Student: What surface does this minibinder cover on its target, a SEC-C motif domain protein from Paenibacillus?

The target sequence is MFLEKIGRNDACHCGSGKKYKKCCMEKDRRSGGPRRHVEPSQEEKLAMLNAPSSLDELTARIGQMKWDQNSYRELAEELFPQLFHDYEYNEPEKLFYLYNALIIWNGFCRKEAPKFRKAGGFKAALDQLCTKALDIPATQNELAAKHDVAATTLAKCSTQLQQFMGQLGQAG

The 64-residue starting binder is QEEEEEEKEEEEELIEIMAVAFFKFLEKKKEKKKKGKGGKEAREALYNELIDKMYEAKQELEQQ

In silico complex, binder last:
Amino acid sequence: MFLEKIGRNDACHCGSGKKYKKCCMEKDRRSGGPRRHVEPSQEEKLAMLNAPSSLDELTARIGQMKWDQNSYRELAEELFPQLFHDYEYNEPEKLFYLYNALIIWNGFCRKEAPKFRKAGGFKAALDQLCTKALDIPATQNELAAKHDVAATTLAKCSTQLQQFMGQLGQAG
Amino acid sequence: QEEEEEEKEEEEELIEIMAVAFFKFLEKKKEKKKKGKGGKEAREALYNELIDKMYEAKQELEQQ
């Protein structure tokens, strides 16, 4: 039989006869005492944040998100697998950054309802966001060429994403 | 129907919290490069810190 966990209302382990919450619970919280409840592992934290553990899971999340226009979803479905294959990094780390970029794109789409004829501008801007987060060297001209857009279009799209994120940081 | 609207608002709030944490992470990363080394070890430390910050923000939201 495994050791039973002590509940808030159970008799305290100190033998006082008081409820745990009224006796030792606060001290145990501060000291990391006998409730040996270790903080979740990084893997558990990622799971609680719904972080994908594979490209297949990332792709499934794209299909499960709310998209006001099909073109927004299609951009993500084209971009993020491309970036997953392009970046040579530890898979959990790059998946997490791609997931965060996906969240930014989804939130930006919901709030700003961007209009574009070609997806390449925002693809390049999201690629730039990820390369900066991962310290992958990539110039504006290289990213614009990669996604078949003018560097000025990339700059415009990047500015819109940065303004969106900056607004969240001030409100939050 | 009202419940569906409420769930969408809660999801948007979580998305916003994660986006804010990611934005702050990117700003902190720029500052570290200006002050010194942003090398691979520093990046890994920031990666773990970002996970911790997002998890803490999610837990605080759920407690409210």

Tutor: A mostly helical one. The binder's two helices lie across a hydrophobic patch that includes target Leu49, Phe96, Tyr97 and Ile103, bordered by charged residues such as Lys45, Arg110 and Asp135. All structures here are computed, and each change in binding reflects a model's assessment of the interface, not a measurement.

Student: What happens when the first round changes binder isoleucine 51 to valine, in the second helix?

Tutor: Predicted affinity is about the same. The shorter side chain keeps target Leu46 and Phe96 and trades Lys45 for Gln42. The starting design remains the running best.

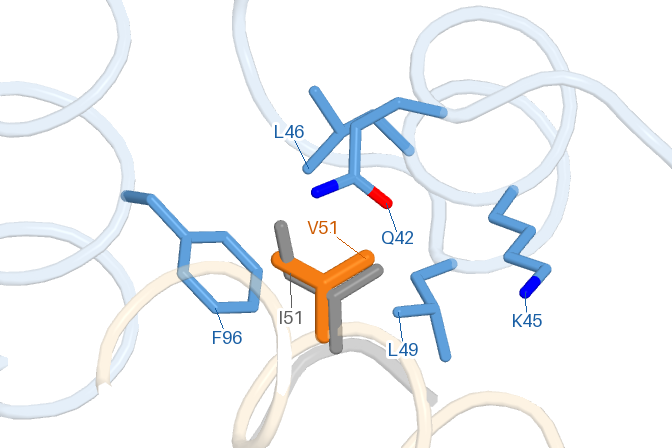
Isoleucine 51 (gray) to valine (orange), with target Gln42, Lys45, Leu46 and Phe96 in blue. In every panel, a dashed line is a polar contact in that particular model; only those that persist from model to model count as bonds in the text.

Student: And tyrosine 55 to phenylalanine, a turn further along?

Tutor: There is no real change in predicted affinity, so tyrosine stays. Either ring rests against target Pro40, Lys45 and Met48, which suggests the hydroxyl adds little here.

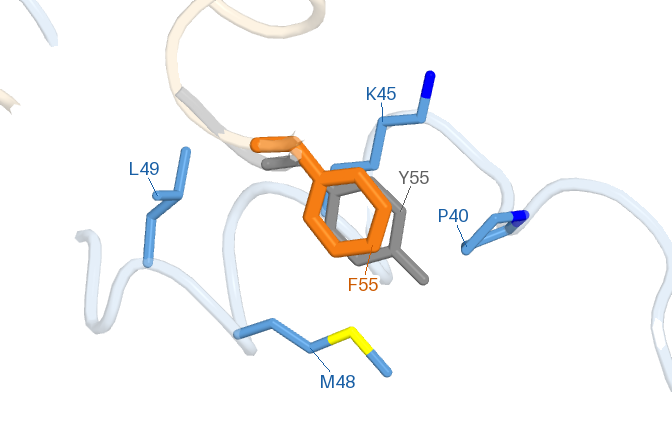
Tyrosine 55 to phenylalanine, beside target Pro40, Lys45 and Met48.

Student: In the first helix, what about glutamate 11 to glutamine?

Tutor: Predicted affinity holds level, and the mutation is not kept. The neutral amide gives up a salt bridge to target Arg110 and only grazes Met65, so that bridge appears dispensable.

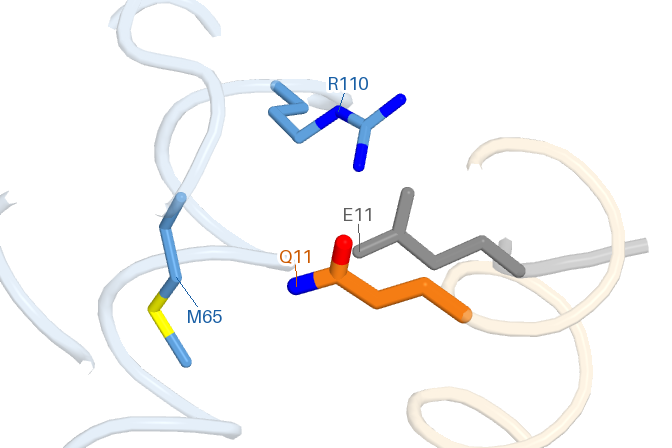
Glutamate 11 to glutamine, with target Met65 and Arg110.

Student: Suppose that helix takes both valine 20 to isoleucine and phenylalanine 23 to tyrosine?

Tutor: The pair leaves predicted affinity about where it was. Binder Ile20 still meets target Leu168, and binder Tyr23 lies along target Met165, Gly166 and Gly169 as phenylalanine does. The added atoms find no new partners, and neither mutation is retained.

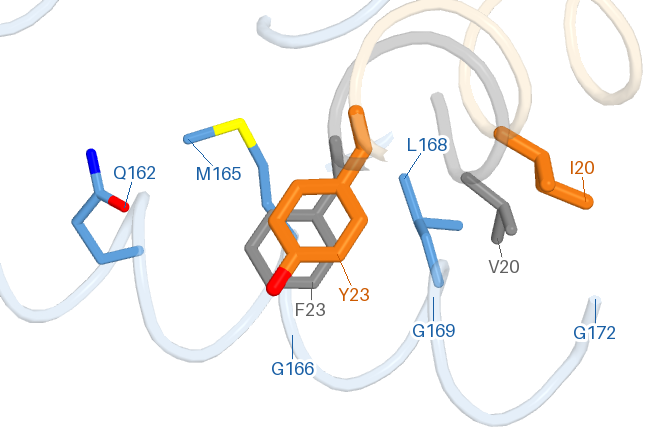
Valine 20 to isoleucine and phenylalanine 23 to tyrosine, near target Met165, Gly166, Leu168 and Gly169.

Student: How does alanine 19 to glutamine fare, also in the first helix?

Tutor: Predicted affinity is higher, and this becomes the running best. Alanine scarcely reaches target Ile104 and Leu168. Glutamine fits against both and against Ile103, whose backbone it hydrogen bonds. The longer side chain probably fills unused space while its amide anchors it. Contacts shift elsewhere too: binder Leu14 gains target Leu49, while binder Glu11 loses its bridge to target Arg110.

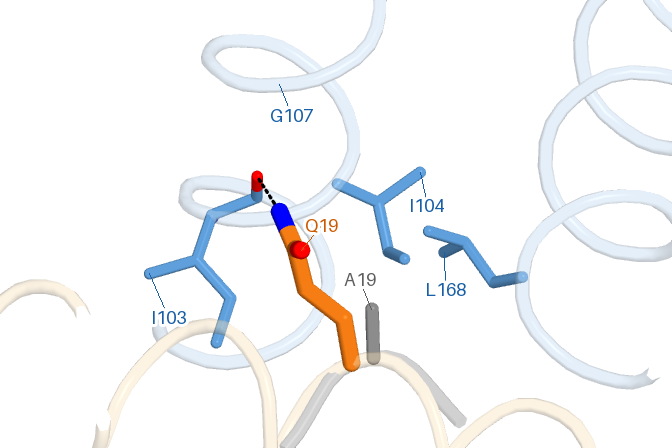
Alanine 19 to glutamine, among target Ile103, Ile104 and Leu168.

Student: With Gln19 in the binder, what does isoleucine 51 to valine do?

Tutor: Again predicted affinity hardly moves, so isoleucine stays. Valine keeps target Lys45, Leu46 and Phe96 and adds Gln42. Either branched hydrophobic residue seems adequate.

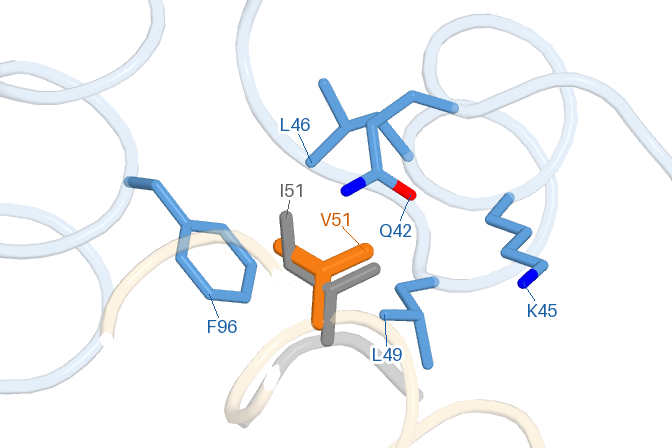
Isoleucine 51 to valine, with target Gln42, Lys45, Leu46 and Phe96.

Student: What comes of phenylalanine 25 to isoleucine with lysine 29 to arginine, in the first helix?

Tutor: Predicted affinity is lower, and both are dropped. Binder Phe25 lies against target Tyr97 and Ala133, whereas isoleucine only brushes Tyr97. Binder Arg29 gains a hydrogen bond to the backbone of target Ala133 but lacks lysine's salt bridge to Asp135. Either loss could matter, and this round cannot separate them.

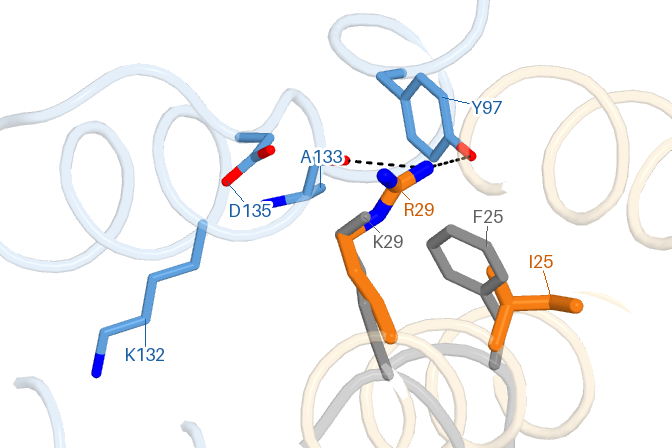
Phenylalanine 25 to isoleucine and lysine 29 to arginine, near target Tyr97, Ala133 and Asp135.

Student: Back in the second helix, what about tyrosine 55 to glutamate?

Tutor: That lowers predicted affinity, so it is set aside. Glutamate still touches target Lys45 and Met48, but loses Pro40 and forms no salt bridge with the lysine. Since phenylalanine is tolerated, this site probably prefers a broad aromatic surface to a charge.

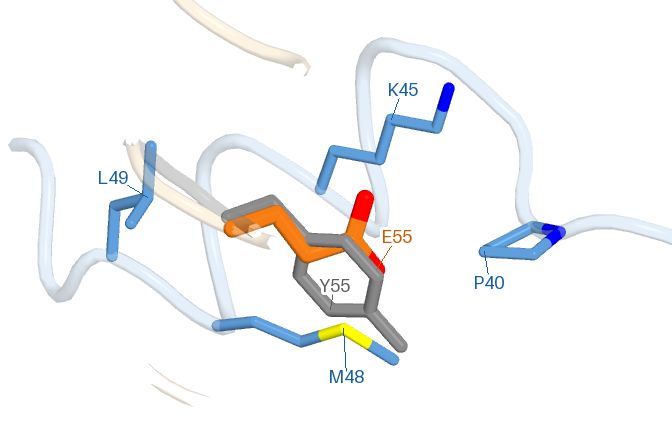
Tyrosine 55 to glutamate, beside target Pro40, Lys45 and Met48.

Student: And glutamine 63 to lysine, near the binder's C terminus?

Tutor: Predicted affinity is essentially unchanged, and the running best stands. Glutamine has no lasting partner on the target, and lysine only skims target Glu4.

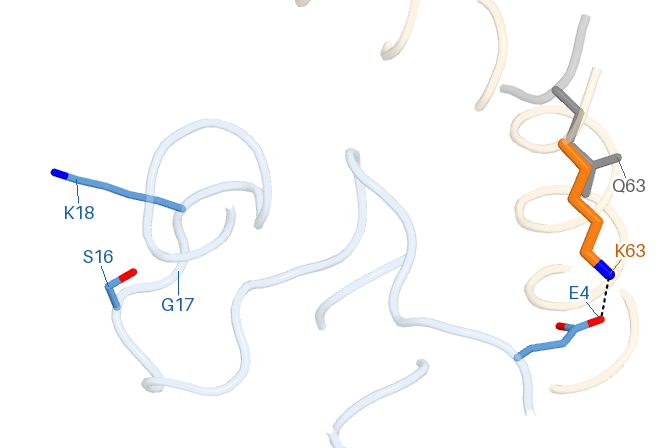
Glutamine 63 to lysine, with target Glu4, Ser16, Gly17 and Lys18.

Student: What about glutamine 63 to alanine instead?

Tutor: It makes no appreciable difference to predicted affinity and is not kept. Neither residue steadily engages the target, so this position seems to lie outside the working interface.

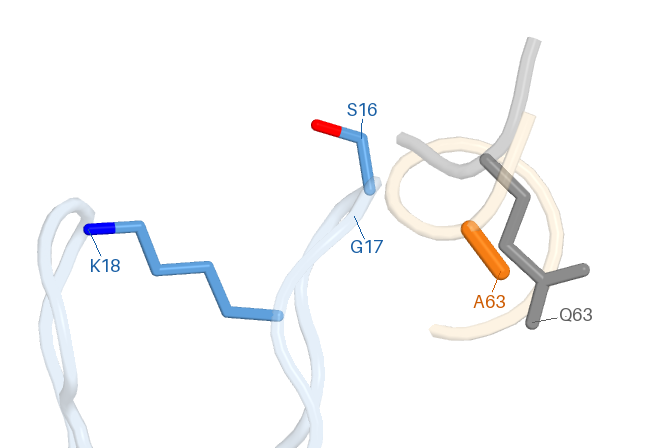
Glutamine 63 to alanine, with target Ser16, Gly17 and Lys18.

Student: What follows from a mutation in each helix, phenylalanine 23 to lysine and methionine 54 to glutamine?

Tutor: Together they give higher predicted affinity, and both enter the running best. Binder Lys23 keeps the ring's contact with target Met165 and Gly166, trades Gly169 for Leu168, and hydrogen bonds to the backbone of Gly166 and Leu168. A target helix ends there, and its exposed carbonyls plausibly suit an ammonium group. Binder Gln54 keeps target Leu49 and exchanges methionine's contact with Phe96 for a hydrogen bond to Asn100. The new polar bonds may explain the gain, but neither mutation can be credited alone.

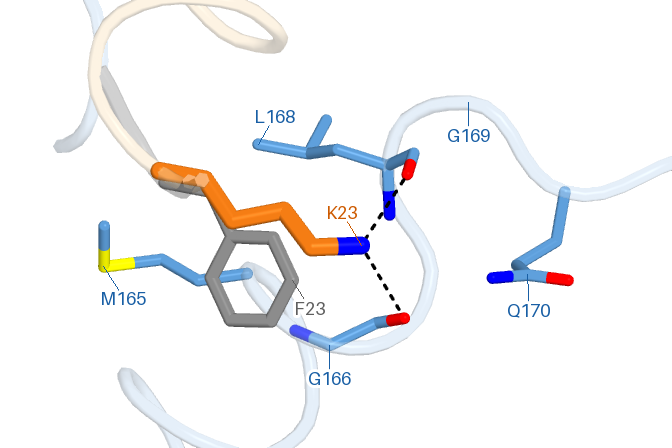
Phenylalanine 23 to lysine, beside target Met165, Gly166, Leu168 and Gly169.

Student: How about isoleucine 15 to leucine, in the first helix?

Tutor: Predicted affinity stays level, so isoleucine remains. Both isomers sit against target Ile103, and where the side chain branches seems unimportant.

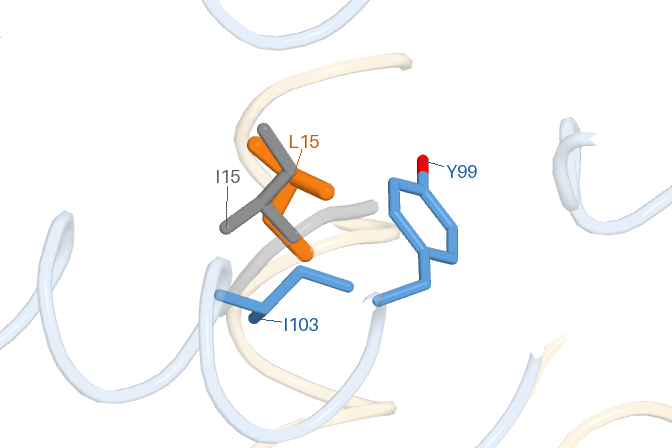
Isoleucine 15 to leucine, with target Tyr99 and Ile103.

Student: And tyrosine 47 to phenylalanine, in the second?

Tutor: Predicted affinity is far lower, and the mutation is discarded. The ring still meets target Glu93 and Phe96 and even adds Tyr97. Elsewhere, binder Asn48 loses contact with target Gln42, and binder Lys29 loses a hydrogen bond to the backbone of target Lys132. The hydroxyl appears important, but these contacts do not explain so large a drop.

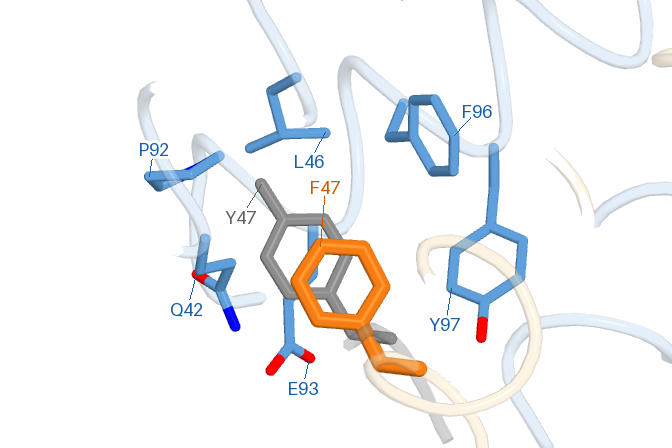
Tyrosine 47 to phenylalanine, among target Gln42, Glu93, Phe96 and Tyr97.

Student: What about leucine 26 to isoleucine in the first helix, with leucine 46 to lysine in the second?

Tutor: This round ends with much lower predicted affinity, so both leucines stay. Binder Ile26 keeps target Ala133 and adds Leu129, while binder Lys46 replaces a faint touch on target Tyr97 with a salt bridge to Asp135. Binder Lys29 and Asn48 suffer the same losses as in the previous round. The contacts give no clear cause, though the leucines might help hold the binder's own helices in place.

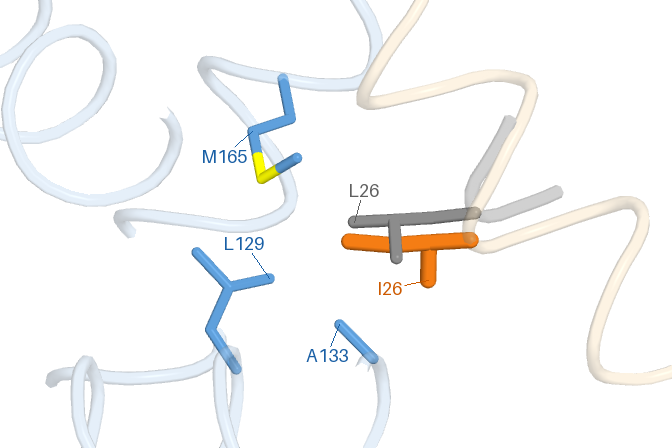
Leucine 26 to isoleucine, near target Leu129, Ala133 and Met165.

Student: In the loop between the helices, what does glycine 38 to leucine do?

Tutor: Predicted affinity comes out higher, and Leu38 joins the running best. Glycine has no steady target contact, and leucine merely grazes target Asp135. Further away, binder Met18, Gln19 and Phe22 gain target Ile103, Phe164 and Ala133 respectively, while other contacts lapse, including that of binder Ile15 with target Ile103. The effect may be indirect, with a less flexible loop adjusting how the helices sit.

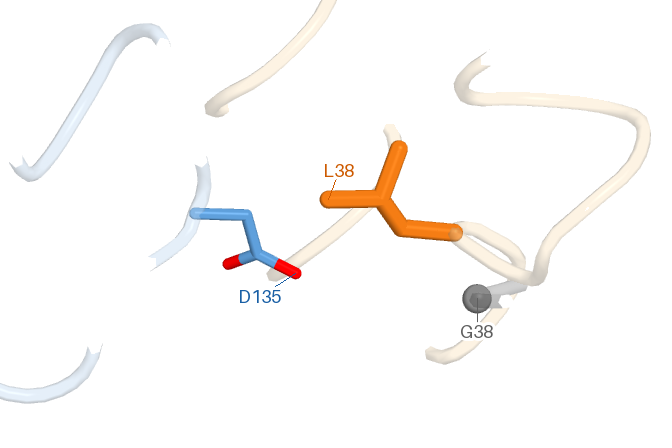
Glycine 38 to leucine near target Asp135, with the earlier binder superimposed on the new pose.

Student: And phenylalanine 25 to lysine, in the first helix?

Tutor: Predicted affinity is far lower, so phenylalanine stays. Its ring covers target Tyr97 and Ala133, whereas lysine finds no stable partner. This suggests the ring is needed, which also fits the earlier round with isoleucine here.

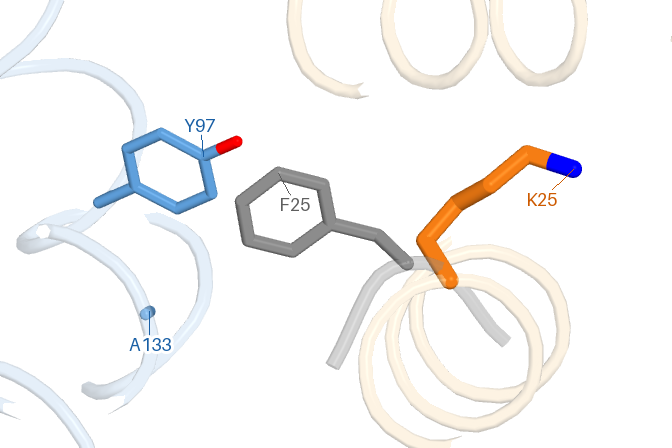
Phenylalanine 25 to lysine, beside target Tyr97 and Ala133.

Student: What about glutamate 44 to lysine with isoleucine 51 to valine, both in the second helix?

Tutor: Predicted affinity is much the same, and neither is adopted. Binder Glu44 has no steady target contact, while lysine forms a salt bridge with target Glu93. Binder Val51 again keeps isoleucine's partners and adds target Gln42. A new salt bridge, then, need not improve the prediction.

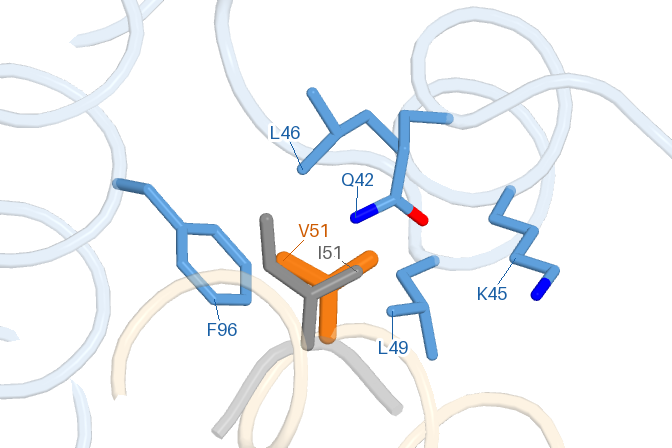
Isoleucine 51 to valine, among target Gln42, Lys45, Leu46 and Phe96.

Student: Which design is best overall?

Tutor: The one combining alanine 19 to glutamine, phenylalanine 23 to lysine, glycine 38 to leucine and methionine 54 to glutamine. Its predicted affinity is far higher than the starting design's, and its interface is modelled with confidence.

Its sequence is QEEEEEEKEEEEELIEIMQVAFKKFLEKKKEKKKKGKLGKEAREALYNELIDKQYEAKQELEQQ

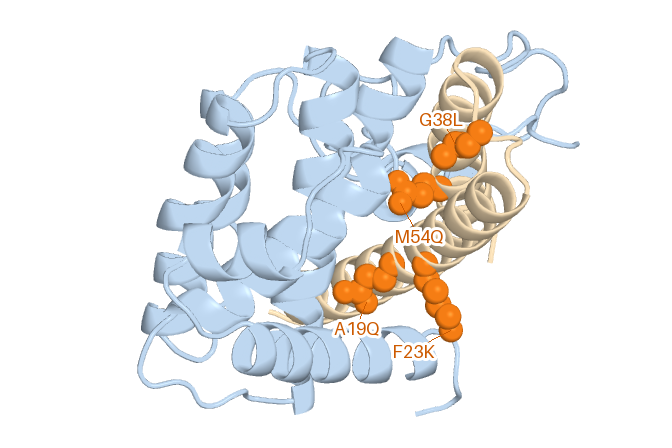
The whole final complex, with the target pale blue, the binder pale orange and the mutated side chains as orange spheres.

Student: So what does this target want from a binder?

Tutor: The predictions favor a hydrophobic face supplemented by well-placed hydrogen bonds. On the binder, that means phenylalanine at 25 against target Tyr97 and Ala133, tyrosine at 47 over target Glu93 and Phe96, and an aromatic ring at 55 beside target Pro40 and Met48. Binder position 51 accepts isoleucine or valine. Binder Met18, Phe22 and Leu50 also line this face, though no round tests them.

For polar contacts, they favor binder Gln19 reaching the backbone of target Ile103 and, as a pair, binder Lys23 at the backbone around target Gly166 with binder Gln54 at target Asn100. In the binder's loop, they prefer leucine to glycine at 38.

They argue against replacing the binder's rings at 25 or 55 with charged residues, removing the hydroxyl of Tyr47, or changing Leu26 and Leu46 together to isoleucine and lysine. Extra salt bridges at the rim are no sure route to higher predicted affinity.